# Mutating a minibinder against a DUF3830 family protein

The target was a DUF3830 family protein from Eubacteriales.

Target sequence: MKKLKFTFHGKDLYADMLTEEAPLTCEAVEKACPFTTRWVHAKIVYNEVFCPTTIEGPKFRENPIPNVPGDIGFYDLPQCICCWHGDMKPLGAGNVFARFTPEQMAAFHEETVGMWEETGCPVTVDVVEEV

Starting binder sequence: GMTNKEKGREILKEYLSLVENGEDTEENKQKVSDKFLEVASEKEIKELIQELVEEGNYELLEAHKYIL

Co-folded model of the target and the binder:
């Protein structure tokens, strides 16, 4: 199983890639990995961090489902990956290509919720295979 | 006059003002999105985004991703 790995705060934190639902997005992200960027904590949606990318992905929303807590989205034109790590303001359809399990989301939330006060933390993004 | 990227920045600020005033309805968001896409090409939008990243302008970065 392919996992999206985020490294920051001296920790590795994981999400599950949706390779069946968003194969082109997952492929584009994997081809760009590893890369380093910065977390930005959103202030409009509550429990969201996003990171800018230069990834050239599909020009369409490959898996356009309404976002829920635990979803991870990729947006080509806005050039970002978005991670919703807890309760959030309802949003319309995004391009969901990865998702936290409840346990993964809890760990990620613990490390990101404080970024509301201090944003810009460096993060390394990679794709790893786990058996 | 203003360059397309400068017009884009002003449009992003317009969206932040709507959010601040509680006026970021789907209708208003769509209007701002339409203005932004009319003003700037995909290349100019991506260039603007990278300028905002380099500047550390996280407020406008958040605005841009919501209207696109």
């Amino acid at each position: 199983m392919k996992k999206l790995k985020f490294t920051f705060h001296g920790k590795d934190l994981y999400a599950d890639m949706l390779t069946e639902e968003a194969p082109l997005t997952c492929e584009a992200v994997e081809k760009a990995c590893p890369f380093t960027t910065r977390w930005v904590h959103a202030k409009i949606v509550y429990n969201e961090v996003f990171c800018p990318t230069t990834i050239e992905g599909p020009k369409f929303r490959e898996n356009p489902i309404p976002n829920v807590p635990g979803d991870i989205g990729f947006y080509d034109l806005p050039q970002c990956i978005c991670c919703w790590h807890g309760d959030m303001k309802p949003l319309g359809a995004g391009n969901v290509f990865a998702r936290f399990t409840p346990e993964q989301m809890a760990a990620f939330h613990e490390e990101t919720v404080g970024m509301w006060e201090e944003t810009g933390c460096p993060v390394t993004v990679d794709v790893v295979e786990e058996v | 006059g203003m360059t397309n990227k400068e017009k884009g920045r002003e449009i992003l600020k317009e969206y932040l003002s709507l959010v601040e005033n509680g006026e970021d309805t789907e209708e208003n968001k769509q209007k701002v999105s339409d203005k932004f896409l009319e003003v700037a090409s995909e290349k100019e939008i991506k260039e603007l985004i990278q300028e905002l990243v380099e500047e550390g302008n996280y407020e406008l970065l958040e605005a841009h991703k919501y209207i696109l």

All structures and binding changes here were predicted by a computational model, and none was measured.

## Binder helix 4 and the preceding helices

Trial 1. The predicted effect of E62K/L68Y was weaker binding than the starting design. Binder E62, on helix 4, had hydrogen-bonded to the backbone of target K43 and I44, a role lysine may fill poorly. The binder's terminal L68 had rested on target L77 and P78. The variant could not be placed reliably, so its new contacts and each mutation's share were unknown. Neither was kept.

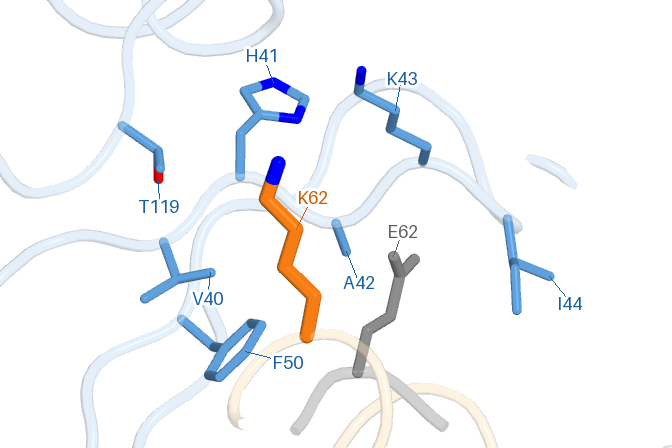
Binder E62K near target A42, K43, I44 and F50, with the old side chain gray, the new one orange and target residues blue. Each close-up shows one of several predicted models, with close polar atoms joined by dashes; some don't hold up in repeat predictions, and the text doesn't count them.

Trial 2. Looked at Y66F, on helix 4. Predicted call: about the same binding. Phenylalanine preserved the packing against target I44, V45 and L91 but lacked the hydroxyl that had bonded to target E48. Binder H64 also lost its bond to the target P78 backbone. The ring seemed to matter more than the hydroxyl, and Y66 stayed.

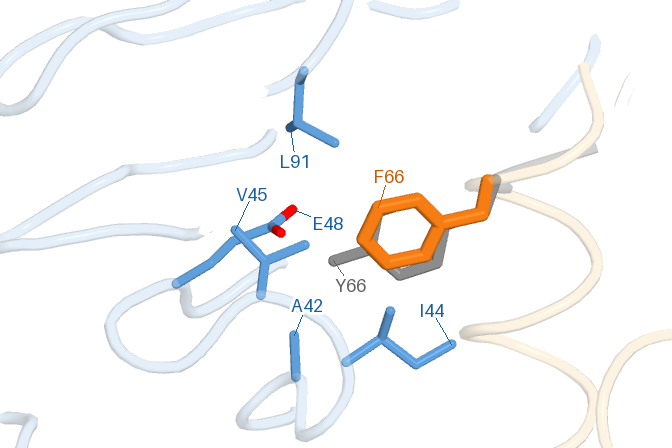
Binder Y66F beside target I44, V45, E48 and L91.

Trial 3. For the binder carrying L37T/K46N, modelled association was disfavored relative to the best design so far. Binder L37, on helix 2, had only grazed target L77, whereas K46, on helix 3, had formed salt bridges with target E56 and D76. Losing that positive charge was a plausible cause, but the variant's position was too uncertain to confirm it. The pair was dropped.

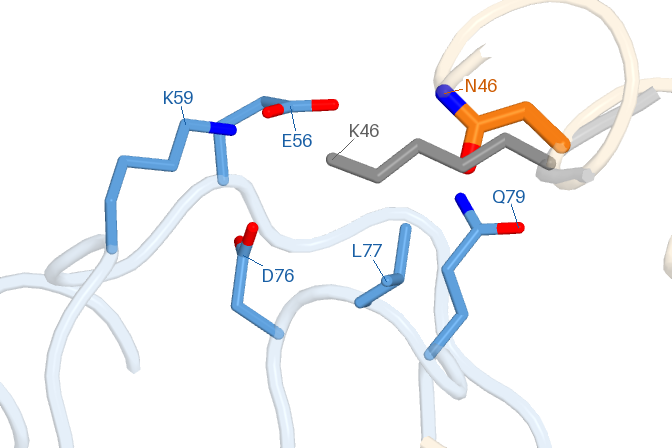
Binder K46N, overlaid on the earlier design's pose, near target E56, K59, D76 and Q79.

Trial 4. Per the model, Y58I probably lowered affinity. On helix 4, the tyrosine had covered target V40, T119 and G120, and the shorter isoleucine no longer reached the glycine. Binder K46 also lost its salt bridge to target D76. A broad ring may suit this patch because glycine leaves its backbone open to packing. Y58 was retained.

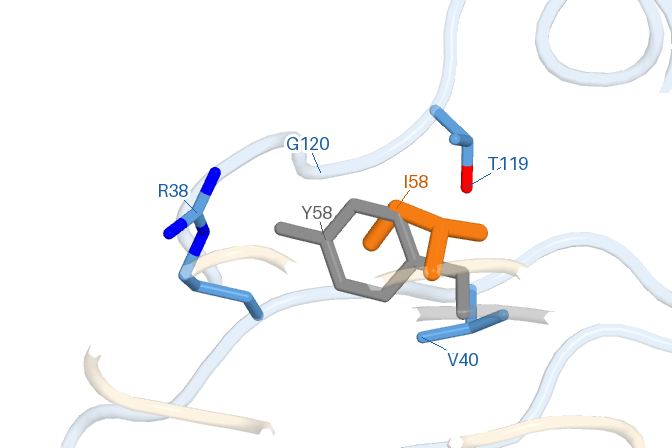
Binder Y58I with target R38, V40, T119 and G120.

## Around target P52 and Q79

Trial 5. The predicted effect of V53F/E62D was stronger binding. On helix 3, valine had touched only target P52, while phenylalanine also lay against target R38 and bonded to it through its own backbone. Binder D62 held on to target A42, I44, F50 and the K43 backbone. The ring's wider coverage was a reasonable explanation, although neither mutation was tested alone. Both entered the best design so far.

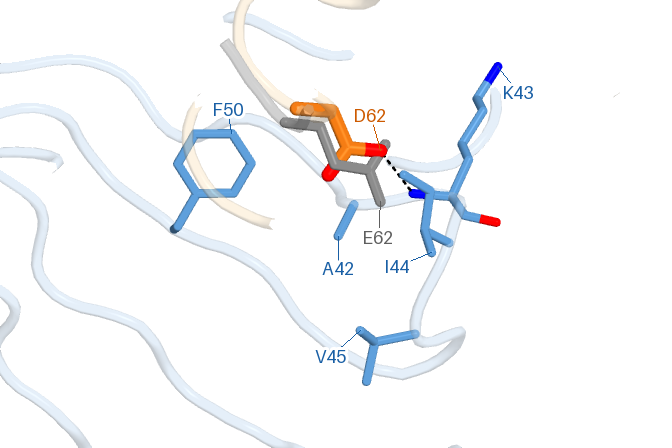
Binder E62D beside target A42, K43, I44 and F50.

Trial 6. Looked at D24N/I49K. Predicted call: greatly enhanced binding. Binder I49, on helix 3, had leaned on target P78. Lysine instead lay along target Q79 and hydrogen-bonded to it and to the target T53 backbone, which binder Q50 released. In a binder loop, N24 gave up the aspartate's salt bridge to target K89. Lysine's long stem and donor tip seemed well matched to this polar site, though its contribution was not isolated. Both mutations were carried forward.

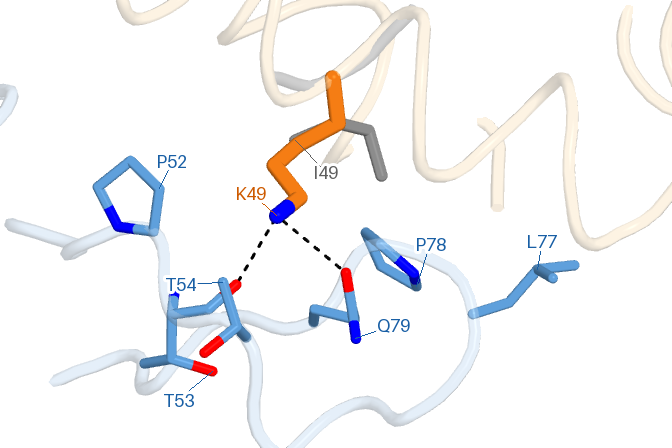
Binder I49K among target P52, T53, P78 and Q79.

Trial 7. With E42Q/F53W, computed association was less favorable than for the best design so far. Binder Q42, on helix 3, still touched target L77 and removed a negative charge near target E56 and D76, but lost the salt bridge to target K59. Binder W53 added target V40 to its R38 and P52 contacts, while binder Y58 slipped off target G120. Either loss may have outweighed the extra packing. Neither mutation was adopted.

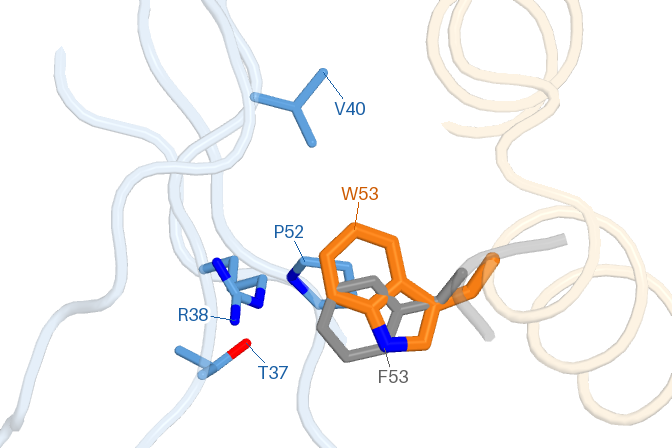
Binder F53W against target T37, R38, V40 and P52.

## Along target I44, F50 and P78

Trial 8. According to the model, D62S/K65E probably reduced affinity. On helix 4, serine kept the bond to the target K43 backbone but lost the aspartate's contacts with target A42 and I44. Binder E65 still lay on target F50, C80 and C82, yet put a like charge beside target E48, where lysine had made a salt bridge. Repulsion and a looser hold on the loop could each have contributed. Both mutations were discarded.

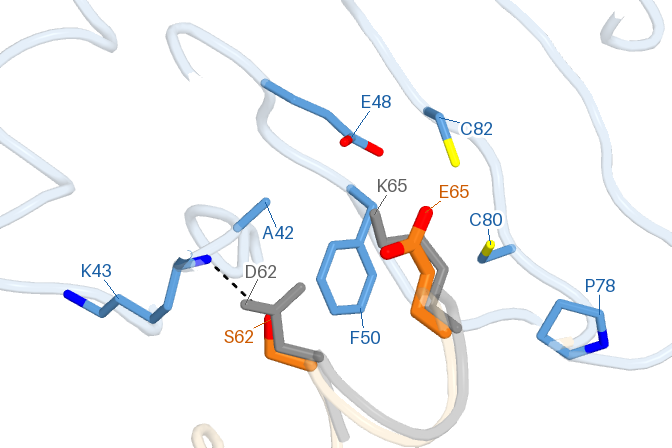
Binder K65E and D62S with target A42, K43, E48, F50, C80 and C82.

Trial 9. The expected effect of H64R was tighter binding. Histidine, on helix 4, had simply rested against target P78. Arginine kept that contact and hydrogen-bonded to the backbone of target L77 and P78, presumably because its length brought donors within reach of the carbonyl oxygens. Binder K46 shifted its packing from target L77 to D76, and binder K49 picked up target P52. R64 joined the best design so far.

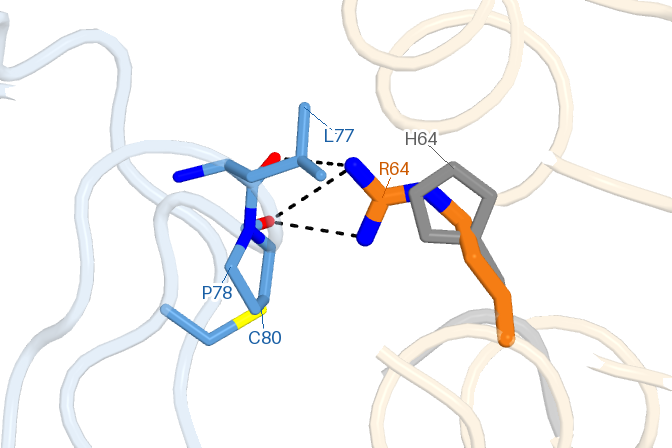
Binder H64R next to target L77, P78 and C80.

Trial 10. Looked at I45M/D62I. Predicted call: reduced binding. Binder M45, on helix 3, met target L77 just as isoleucine had. Binder I62 added packing on target V40, but its side chain could not bond to the backbone of target K43 and I44. Binder K65 also left target C80. Nonpolar contact appeared a poor substitute for those bonds, although M45 could have shared the cost. The pair was set aside.

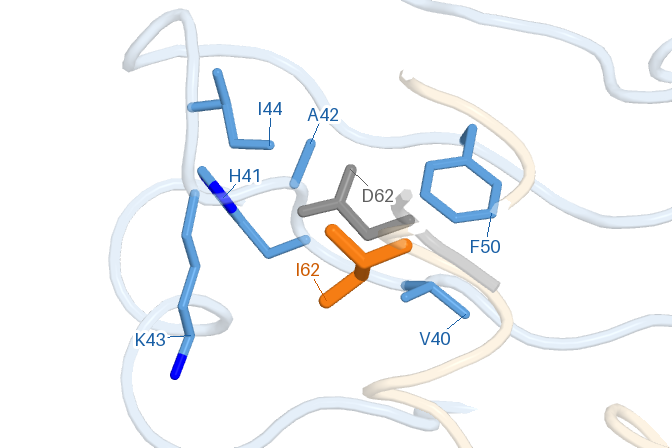
Binder D62I near target V40, A42, K43, I44 and F50.

Trial 11. For the binder carrying A63E, predicted association was strongly disfavored relative to the best design so far. Alanine and glutamate alike only brushed target I44 from helix 4. Elsewhere, binder K46, K49 and Y58 lost packing on target D76, P52 and G120 respectively, while binder Y66 gained contacts with target E48 and L91. The local contacts did not explain so large a drop. A63 stayed.

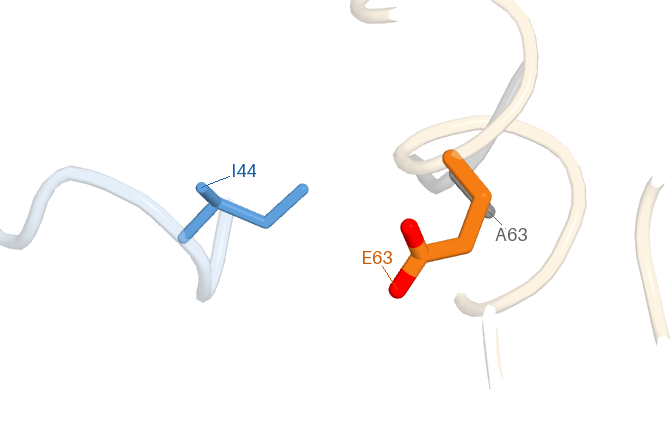
Binder A63E beside target I44.

Trial 12. Per the model, Y58E/A63F probably lowered affinity sharply. Binder E58 gained a hydrogen bond to target T119 but lost target G120, as isoleucine had. Binder F63 packed against target I44, which alanine had hardly reached, and binder R64 lost its bond to the target L77 backbone. Both positions had already responded poorly to single mutations, so either the missing ring or the added bulk could have mattered. Neither mutation was kept.

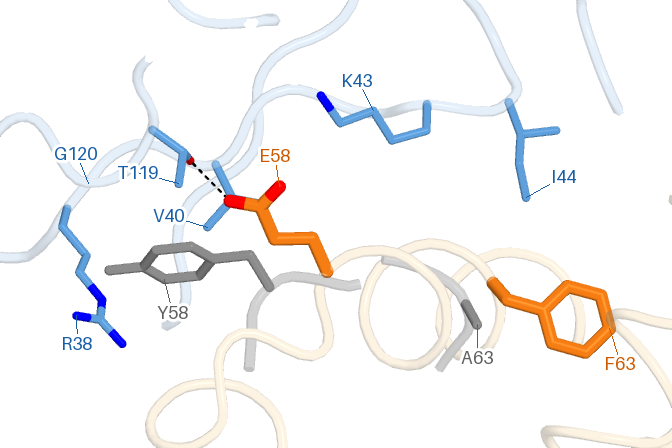
Binder Y58E and A63F with target V40, I44, T119 and G120.

## Binder helix 3, from target R38 to D76

Trial 13. The expected effect of K49M/L68I was much weaker binding. Methionine preserved the packing on target P52 and Q79 but lost lysine's hydrogen bonds to target Q79 and the T53 backbone. Binder I68 touched target L77 and P78 as leucine had. Together with trial 6, this suggested that the lysine's amino group mattered, though I68 could not be excluded. K49 and L68 remained.

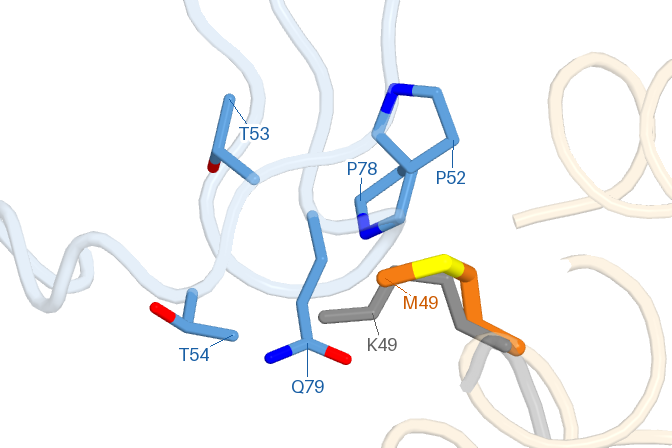
Binder K49M among target P52, T53, P78 and Q79.

Trial 14. Looked at Y15F/F53V. The predicted call was weaker binding. Binder position 15, on helix 1, scarcely met target I44 with either ring. Restoring valine at binder position 53 kept target P52 but gave up T37 and R38, and binder K46 lost its hold on target D76. This fitted the idea that phenylalanine's reach was useful, again without isolating it. The pair was dropped.

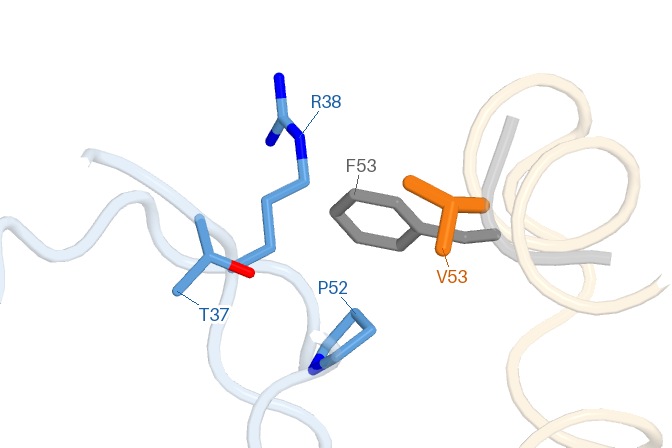
Binder F53V against target T37, R38 and P52.

Trial 15. With K46L/D62I, modelled association was less favorable than for the best design so far. Binder L46 still touched target Q79 but could not form the salt bridges to target E56 and D76. Binder I62 again reached target V40 while forfeiting the bonds to the K43 and I44 backbone. Each mutation removed polar contacts, so either could have been responsible. Neither was carried forward.

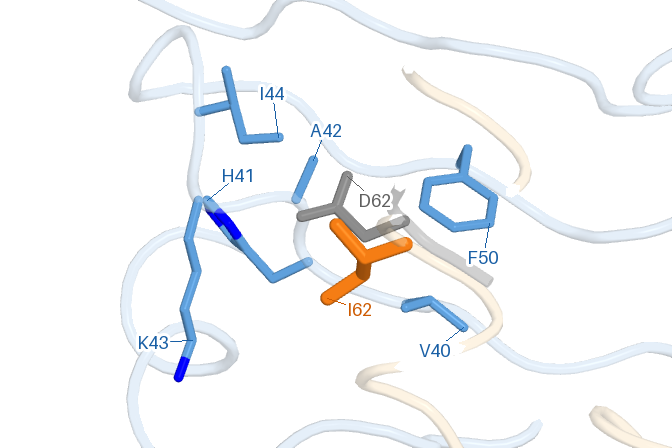
Binder D62I with target V40, A42, K43, I44 and F50.

Trial 16. The model indicated that K46E probably lowered affinity. Glutamate stayed against target Q79 but lost the salt bridges to target E56 and D76. Binder D62 and R64 also lost their bonds to the backbone of target I44 and L77 respectively. This single mutation supported a preference for positive charge here, consistent with the asparagine and leucine variants. K46 was retained.

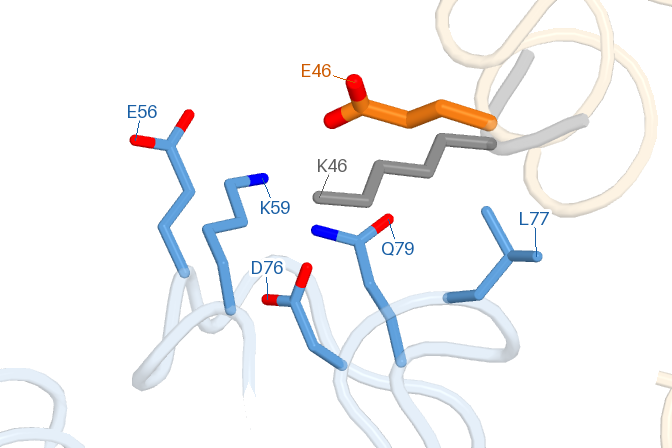
Binder K46E near target E56, K59, D76 and Q79.

## The whole interface

The overall best design came from trial 9 and carried D24N/I49K/V53F/E62D/H64R. It was predicted to bind far better than the starting design, and its interface was modelled with confidence.

Final binder sequence: GMTNKEKGREILKEYLSLVENGENTEENKQKVSDKFLEVASEKEIKELKQELFEEGNYELLDARKYIL

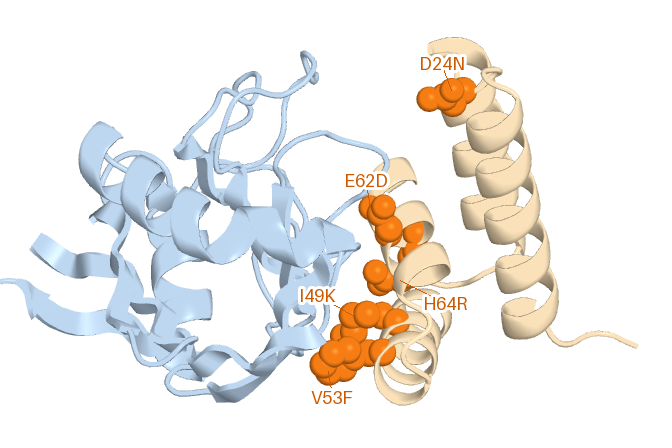
The final complex, with the target pale blue, the binder pale orange and side chains that differ from the start as orange spheres.

On binder helix 3, the predictions favored a positive charge at 46 facing target E56 and D76, and a long hydrogen-bond donor at 49 reaching target T53 and Q79. They also favored phenylalanine at 53, lying across target T37, R38 and P52. Binder E42 paired with target K59, while binder I45 and the terminal L68 covered target L77.

On binder helix 4, they favored tyrosine at 58 over target V40, T119 and G120, aspartate at 62 for the target K43 and I44 backbone, a small residue at 63, and arginine at 64 for the target L77 and P78 backbone. Binder K65 paired with target E48 and shared target F50 with binder L61, which was never varied. Either tyrosine or phenylalanine served at binder position 66.

The predictions argued against glutamate at binder positions 46 and 63, and against losing the ring at 58. Less certainly, since these mutations came in pairs, they disfavored an acid at 65, nonpolar residues at 49 or 62, and valine or tryptophan at 53. Overall, they favored aromatic packing combined with matched charges and hydrogen bonds to the target's loop backbones.